The target is the epsilon subunit of DNA polymerase III from Geovibrionaceae, possibly a single domain of it.

Target sequence: MFDIPFDQLTFTVFDTETTGMSPDKGARLLEIGAVKVKPGLVLDLQDSFCTLINPKAPIPYNAYSVHGISTAMVADKPEIKDVLPGFFSFTENTIIAAHNARFDCSFVSHHSAECCIVNPMTKIVDTVKLAKSAHSGLKSYSLGNLIHYFSMDIPLPDTYRHRALYDAAHTALLLTICLKKLAAQDICTMRHISKLPKSPIYLWQ

Starting nanobody, numbered sequentially along the chain: QLQLVESGGGLVQAGGSMRLSCAASRNINDSLVGWHRQAPGKQRELVAKILLGFAKYADSVKGRFTISRDNTKNTVYLQMNSLKVEDTAVYYCAAYVFWELKDYWGQGTQVTVSS

Co-folded model of the target and the binder:
């Protein structure tokens, strides 16, 4: 997989919403959203995964103020143990990517271990680091700043409310932008990506 | 270089229909593509845009105009129905290529709606 052109690969790009910043301090997943980037670097928003998750725990106001997910919205939603198998199945045979990937990795790993469900993922592409390599010198690599910088607002319906899916879609577009820029510089395989000075490939531990 | 060529414009009676085409010289599947128009003495305005199968429209054309794309032909369309005299303008196709940070414009096609 790493030695073929990355435009022949499928990527799963995902994002999460949580009750807090650290799973080790009791924060829990509230939402997973994921989309596919298919061969040819073709973003396919029809091939997506999105679910709200009942954390079985309070949602602090400071988390609610960021993502708008209330206890009422998740009260009838599945628990993480019932969500992870479907999410892992969705990621099969793909390269995994996320924006600020260590954050999302920590939550998935924590809940996977807690539920005694094997996490099949071993590596993840961090799109913050990828963007720093492809488009250096920006003030901020937050997803919001990059959306503004590239003018890459996807014209989604006004009723679209899946925050994690919305952010995953924009992260997937960012992934394609960065990979096309790097390919123009003859950086065209995941092996080449792994050799960048600050490698965007994070080992999932 | 990306070249955009508009076609399909002309004269049409009010209440009629017309389809504009924008042919691209290369693949634009992942580019933001829009139709803009400029009526005499007016500023250029966005009419419709499409990215990744999602479209948005100016309020003045909602329900009457439809933007679509055929990725196998590198072509974006604007289907215009229930045309009004106020739709008279030069219509321009534009594509924004994100990784180049660059807009590309066609030369425009005239649409004239007569009463």
């Amino acid at each position: 997989m790493f030695d073929i052109p990355f435009d022949q690969l499928t990527f799963t790009v995902f994002d999460t919403e949580t009750t807090g910043m650290s799973p080790d301090k009791g924060a829990r997943l509230l939402e997973i959203g994921a989309v596919k980037v298919k061969p040819g670097l073709v973003l396919d928003l029809q091939d997506s995964f999105c679910t709200l998750i009942n954390p079985k725990a309070p949602i602090p106001y400071n988390a609610y103020s960021v993502h708008g997910i209330s206890t009422a919205m998740v009260a009838d939603k599945p628990e993480i143990k019932d969500v992870l198998p479907g999410f892992f199945s969705f990621t099969e045979n793909t390269i995994i990517a996320a924006h600020n990937a260590r954050f999302d990795c920590s939550f998935v790993s924590h809940h996977s271990a807690e539920c005694c469900i094997v996490n099949p993922m071993t590596k993840i592409v961090d799109t913050v680091k990828l963007a720093k390599s492809a488009h250096s010198g920006l003030k901020s690599y937050s997803l919001g700043n990059l959306i503004h910088y590239f003018s890459m607002d996807i014209p989604l319906p006004d009723t679209y409310r899946h925050r994690a899916l919305y952010d995953a879609a924009h992260t997937a577009l960012l992934l394609t932008i960065c990979l096309k820029k790097l390919a123009a510089q003859d950086i065209c395989t995941m092996r080449h990506i792994s050799k960048l000075p600050k490698s965007p490939i994070y080992l999932w531990q | 270089q990306l070249q955009l060529v508009e076609s399909g414009g002309g004269l049409v009676q009010a209440g009629g229909s017309m389809r504009l085409s924008c042919a691209a010289s290369r693949n634009i599947n992942d580019s933001l593509v829009g139709w803009h128009r400029q009526a005499p003495g007016k500023q250029r305005e966005l009419v419709a845009k499409i990215l990744l199968g999602f479209a948005k429209y100016a309020d003045s054309v909602k329900g009457r105009f439809t933007i679509s794309r055929d990725n196998t032909k590198n072509t974006v369309y604007l289907q215009m129905n229930s045309l009004k005299v106020e739709d008279t303008a030069v219509y321009y196709c534009a594509a924004y290529v994100f990784w180049e940070l660059k807009d590309y414009w066609g030369q425009g096609t005239q649409v004239t709606v007569s009463s």

All structures and binding effects here are computed, and none has been checked by experiment.

The first mutant changes the nanobody's Ala55 to Pro in CDR2, and predicted affinity falls. The alanine only grazes target Pro155, and the proline finds no lasting contact. Binder Trp99 gains contact with target Ile177, so the contacts don't explain the loss, though proline may strain the loop. The starting design remains the parent sequence.

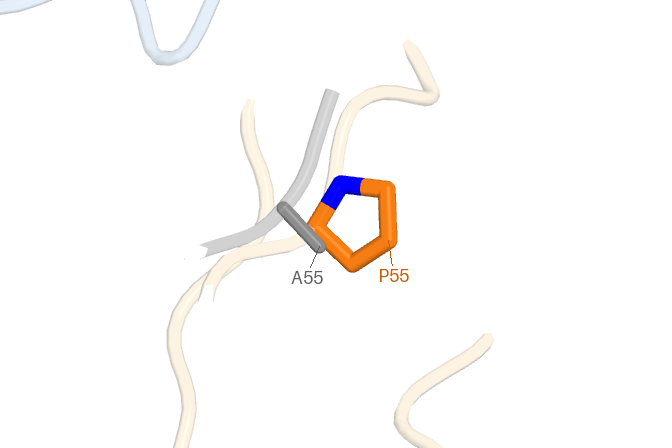
Ala55 to Pro, with the old side chain in gray and the new in orange; target residues, blue in close-ups, are too distant to appear. Here and below, any dashes link polar atoms that lie close in one sampled model; some don't hold up in repeat predictions, and the text doesn't count them.

Next come Phe54 to Tyr and Lys56 to Glu in CDR2, with Leu101 to Met in CDR3. Together they are predicted to boost binding. Tyr54 keeps the ring's contacts with target Leu45, Pro155 and Pro157, loses Leu156 and adds a hydrogen bond to Gln46. Met101 lies against target Tyr149 and Phe150, as the leucine did.

Glu56 still touches target Pro155 but brings a negative charge near Asp153. Meanwhile, binder Lys49 gains a salt bridge and a backbone hydrogen bond with that aspartate, plus contact with Pro155, and binder Phe98 loses target Met152. Reversing a nearby positive charge may help Lys49 settle, but no single mutation can be credited. This mutant becomes the parent sequence.

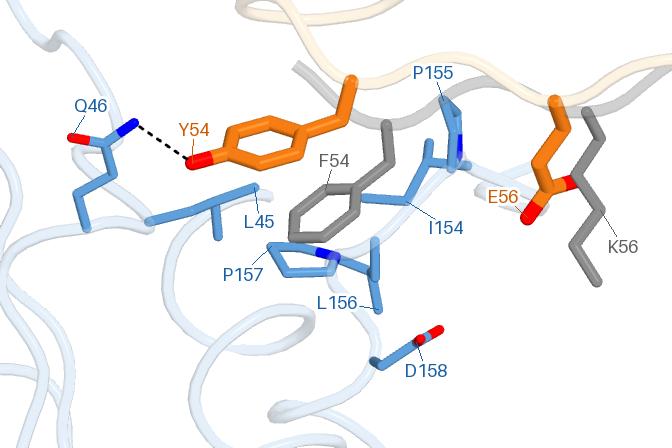
Phe54 to Tyr and Lys56 to Glu, with target Leu45, Gln46 and Ile154 through Asp158.

With Ile50 to Met, Ala55 to Ser and Glu56 to Tyr, all in CDR2, predicted affinity falls sharply. In the parent sequence, Glu56 rests against target Pro155, which the other two only brush. The mutant cannot be placed reliably on the target, so the cause is unclear, and all three mutations are dropped.

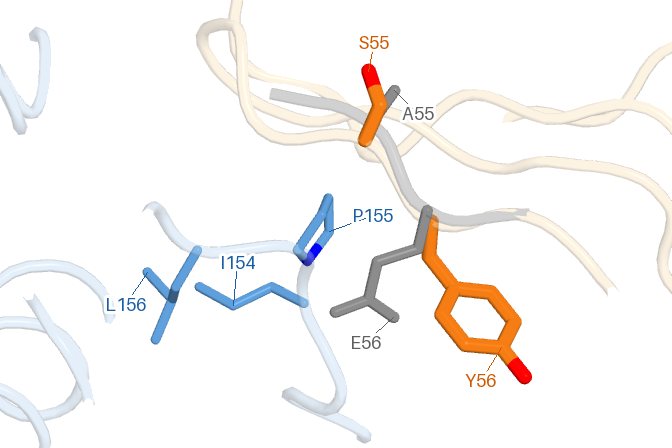
Glu56 to Tyr and Ala55 to Ser, overlaid on the parent's pose beside target Ile154, Pro155 and Leu156.

Changing Leu51 to Phe in CDR2 increases predicted affinity. The leucine touches target Ile154 and Pro155, and the phenylalanine keeps both while reaching Leu43 and Leu173. The larger ring probably fills this hydrophobic patch more completely. Binder Phe98 also regains target Met152, although binder Tyr54 loses its hydrogen bond to Gln46. Phe51 is carried into the parent sequence.

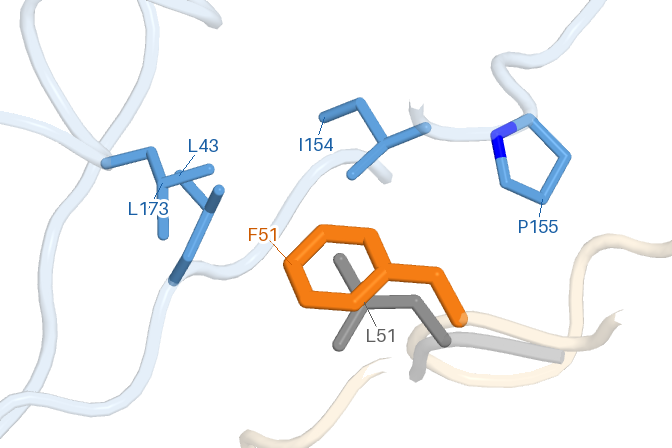
Leu51 to Phe among target Leu43, Ile154, Pro155 and Leu173.

Combining Asp30 to His in CDR1, Tyr54 to Trp in CDR2 and Tyr96 to Phe in CDR3 is predicted to diminish binding greatly. No dependable complex emerges, but the old contacts suggest reasons. Histidine lacks the negative charge that pairs with target Lys180, phenylalanine has no hydroxyl to offer the backbone of target Phe150, and tryptophan may crowd the target's prolines. Their effects cannot be separated, and the parent sequence stands.

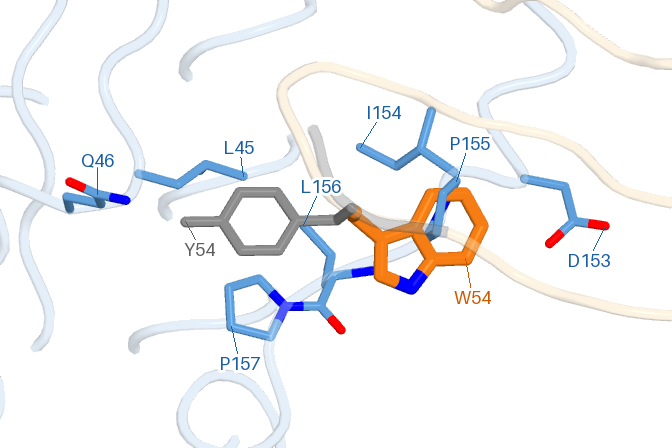
Tyr54 to Trp, superimposed on the parent's pose near target Leu45, Gln46 and Asp153 through Pro157.

For Trp99 to Met in CDR3, predicted affinity decreases steeply. Tryptophan lies against Ile177 and Lys180 on a target helix, whereas methionine keeps Lys180 and trades Ile177 for Lys181. A thin, flexible chain likely covers this surface less well than a broad ring. The hydrogen bond from binder Tyr54 to target Gln46 returns without making up the loss, so Trp99 stays.

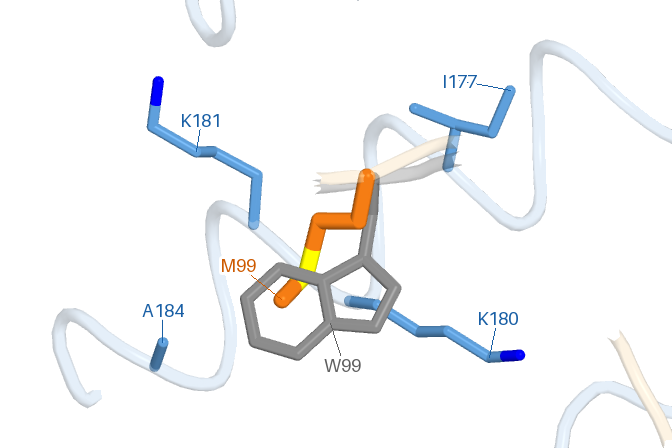
Trp99 to Met beside target Ile177, Lys180, Lys181 and Ala184.

Mutating Lys49 to Asn in CDR2 brings a large fall in predicted affinity. Lysine pairs with the charge of target Asp153, hydrogen bonds to its backbone and touches Pro155. Asparagine, shorter and neutral, maintains none of this. Binder Glu56 is no longer close to the like-charged Asp153, but any relief seems too small to compensate. Lys49 is retained.

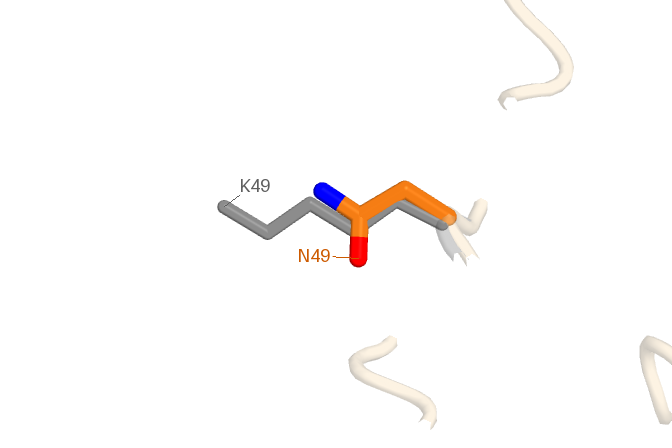
Lys49 to Asn, with the parent laid onto the mutant's pose and no target residue near enough to draw.

Another mutant carries Asp30 to Trp in CDR1 with Phe98 to Tyr and Met101 to Asp in CDR3. Predicted affinity falls a long way, and the binding mode becomes uncertain. The mutations remove the charge partner of target Lys180, add a hydroxyl near target Leu173 and Ile177, and put an acid where methionine met target Tyr149 and Phe150. Any of these could contribute, and none is kept.

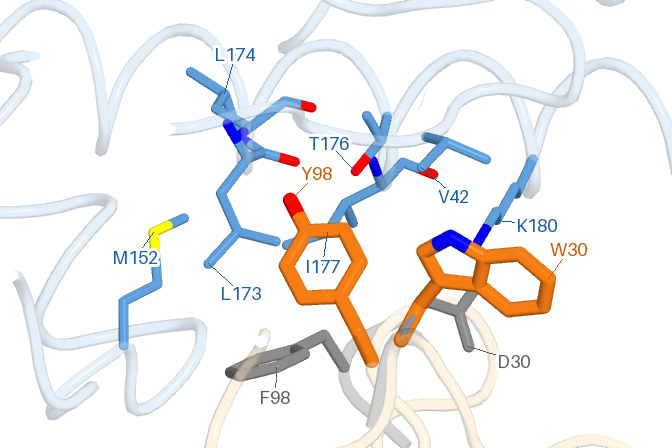
Phe98 to Tyr and Asp30 to Trp, overlaid on the parent's pose with target residues including Met152, Leu173, Ile177 and Lys180.

Phe98 to Leu is predicted to diminish binding. The ring contacts target Met152, Ile154, Leu173 and Ile177, and leucine holds all but Ile154, suggesting that it underfills the site. Binder Phe51 and Leu52 also lose target Leu43 and Leu45, respectively. Binder Tyr54 bonds to target Gln46 again and binder Trp99 reaches Lys181, but the parent sequence stays ahead.

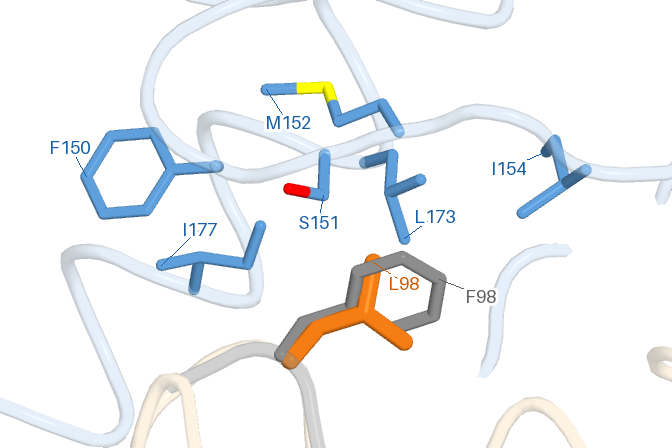
Phe98 to Leu, with target Phe150 through Met152, Ile154, Leu173 and Ile177.

When Lys49 to Tyr, Ile50 to Leu and Phe51 to Tyr are made together in CDR2, predicted affinity decreases greatly. Without a trustworthy structure, the explanation is tentative. Tyr49 cannot form the salt bridge to target Asp153, and Tyr51 would bring a polar group to the patch around target Leu43 and Leu173. Ile50 has little target contact to lose. The mutant is set aside.

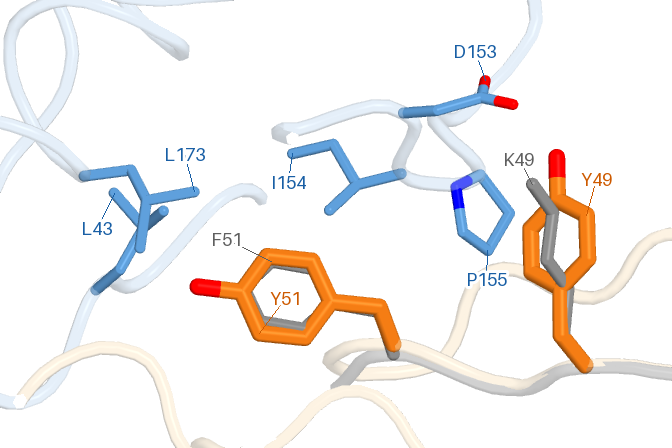
Phe51 to Tyr and Lys49 to Tyr, placed on the parent's pose near target Leu43, Asp153 through Pro155 and Leu173.

Trp99 to Ala is predicted to diminish binding severely, and the nanobody has no well-defined position on the target. A methyl group presumably cannot span target Ile177 and Lys180 as the indole does. As with methionine, the result points to a need for a broad side chain, and tryptophan remains.

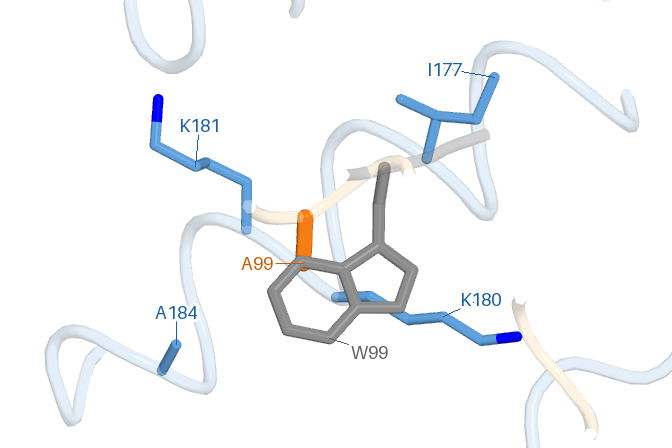
Trp99 to Ala, with target Ile177, Lys180, Lys181 and Ala184.

With Phe98 to Tyr on its own, predicted affinity falls. The ring still meets target Ile154, Leu173 and Ile177 but loses Met152, while binder Leu32 picks up target Pro155. The hydroxyl probably fits poorly in these nonpolar surroundings, and Phe98 is kept. The earlier triple mutant containing Tyr98 fares worse, which suggests that its other mutations add to the cost.

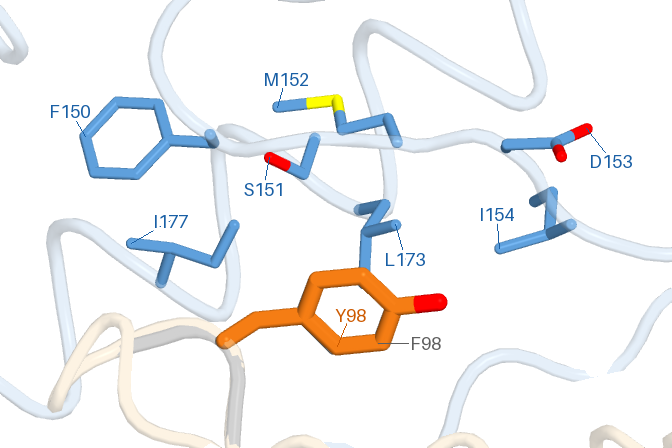
Phe98 to Tyr among target Phe150 through Ile154, Leu173 and Ile177.

The CDR2 combination of Lys49 to Arg, Phe51 to Lys and Tyr54 to Lys makes predicted affinity fall steeply, leaving no credible bound arrangement. Arginine preserves the charge that pairs with target Asp153, though in a different shape. The lysines replace rings that cover the target's leucines and prolines, where burying charge would likely be costly. The individual effects are unresolved, and the parent sequence is unchanged.

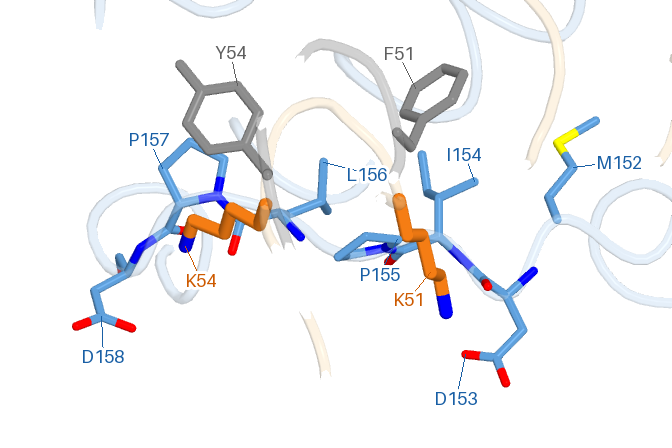
Phe51 to Lys and Tyr54 to Lys, overlaid on the parent's pose along target Met152 through Asp158.

Changing Phe98 to Ser gives a large decrease in predicted affinity, and the complex cannot be modeled with confidence. Small, polar serine would leave the hydrophobic site around target Ile154, Leu173 and Ile177 mostly empty. That fits the milder losses with leucine and tyrosine, which retain nonpolar bulk. Phenylalanine stays.

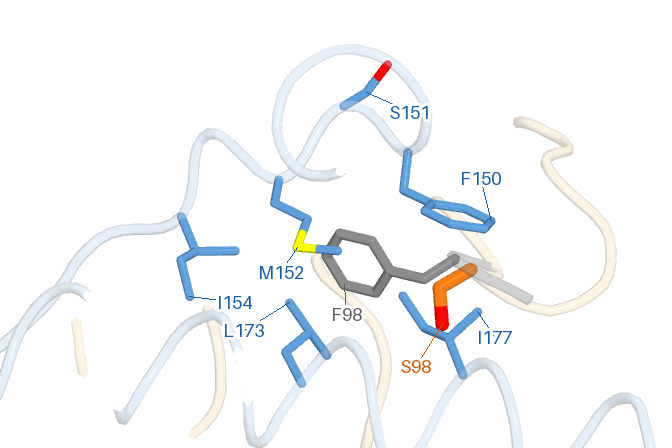
Phe98 to Ser, superimposed on the parent's pose with target residues including Met152, Ile154, Leu173 and Ile177.

Tyr96 to Arg in CDR3 is predicted to diminish binding strongly. Tyrosine lies against target Phe150 and Ser151 and hydrogen bonds to the Phe150 backbone. Arginine touches only Ser151 and bonds to that backbone instead, while binder Glu56 ends up farther from target Asp153. The replacement bond apparently cannot make up for the ring's fit against Phe150, so Tyr96 is retained.

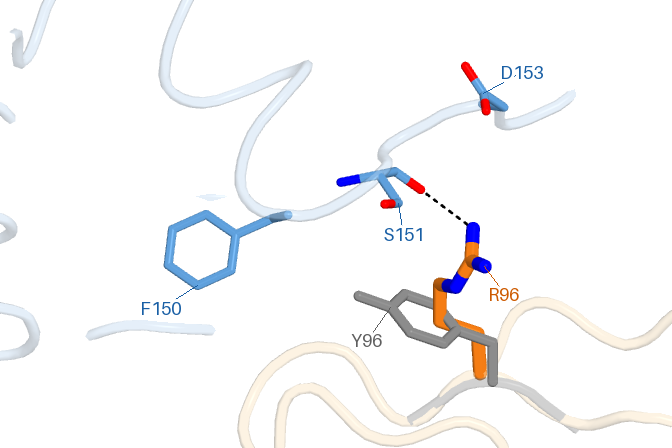
Tyr96 to Arg beside target Phe150, Ser151 and Asp153.

For Lys49 to Val, predicted affinity falls sharply, with no reliable placement of the nanobody. Valine has neither the reach nor the charge to engage target Asp153. Since polar asparagine also does poorly, the lysine's long, positively charged side chain is probably what matters. The mutation is dropped.

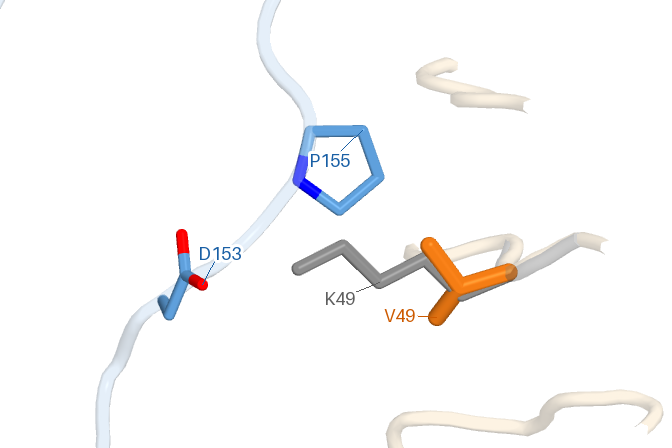
Lys49 to Val, laid onto the parent's pose near target Asp153 and Pro155.

The best design overall carries Leu51 to Phe, Phe54 to Tyr, Lys56 to Glu and Leu101 to Met. Its predicted affinity is far above that of the starting nanobody, and its interface is modeled with confidence.

Final sequence: QLQLVESGGGLVQAGGSMRLSCAASRNINDSLVGWHRQAPGKQRELVAKIFLGYAEYADSVKGRFTISRDNTKNTVYLQMNSLKVEDTAVYYCAAYVFWEMKDYWGQGTQVTVSS

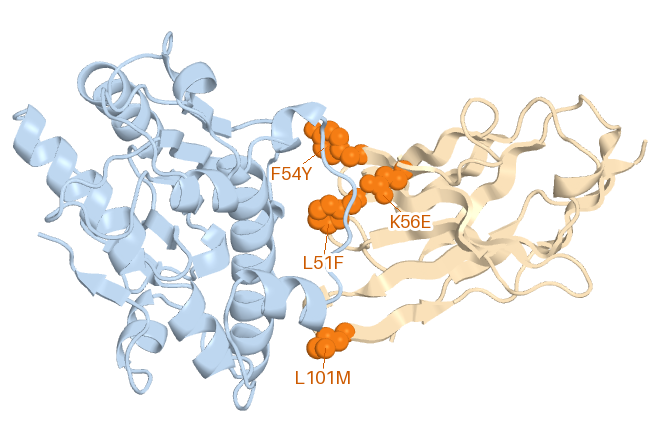
The whole final complex, with the target in pale blue, the nanobody in pale orange and the mutated side chains as orange spheres.

Against this target, the predictions favor a largely aromatic binding surface supported by salt bridges. Phenylalanines at binder positions 51 and 98 cover the hydrophobic patch formed by target Leu43, Met152, Ile154, Leu173 and Ile177. A tryptophan at 99 spans target Ile177 and Lys180, a tyrosine at 96 gives both ring contact and a backbone hydrogen bond at target Phe150, and a lysine at 49 pairs with target Asp153.

The evidence is less direct for binder Asp30 opposite target Lys180, and for binder Tyr54, Glu56 and Met101, because these positions change only in combinations. The hydrogen bond from Tyr54 to target Gln46 appears dispensable, since the best design lacks it. The predictions argue against shrinking the rings at binder positions 98 and 99, adding polarity at 98, placing a short neutral residue at 49, or introducing arginine at 96 or proline at 55.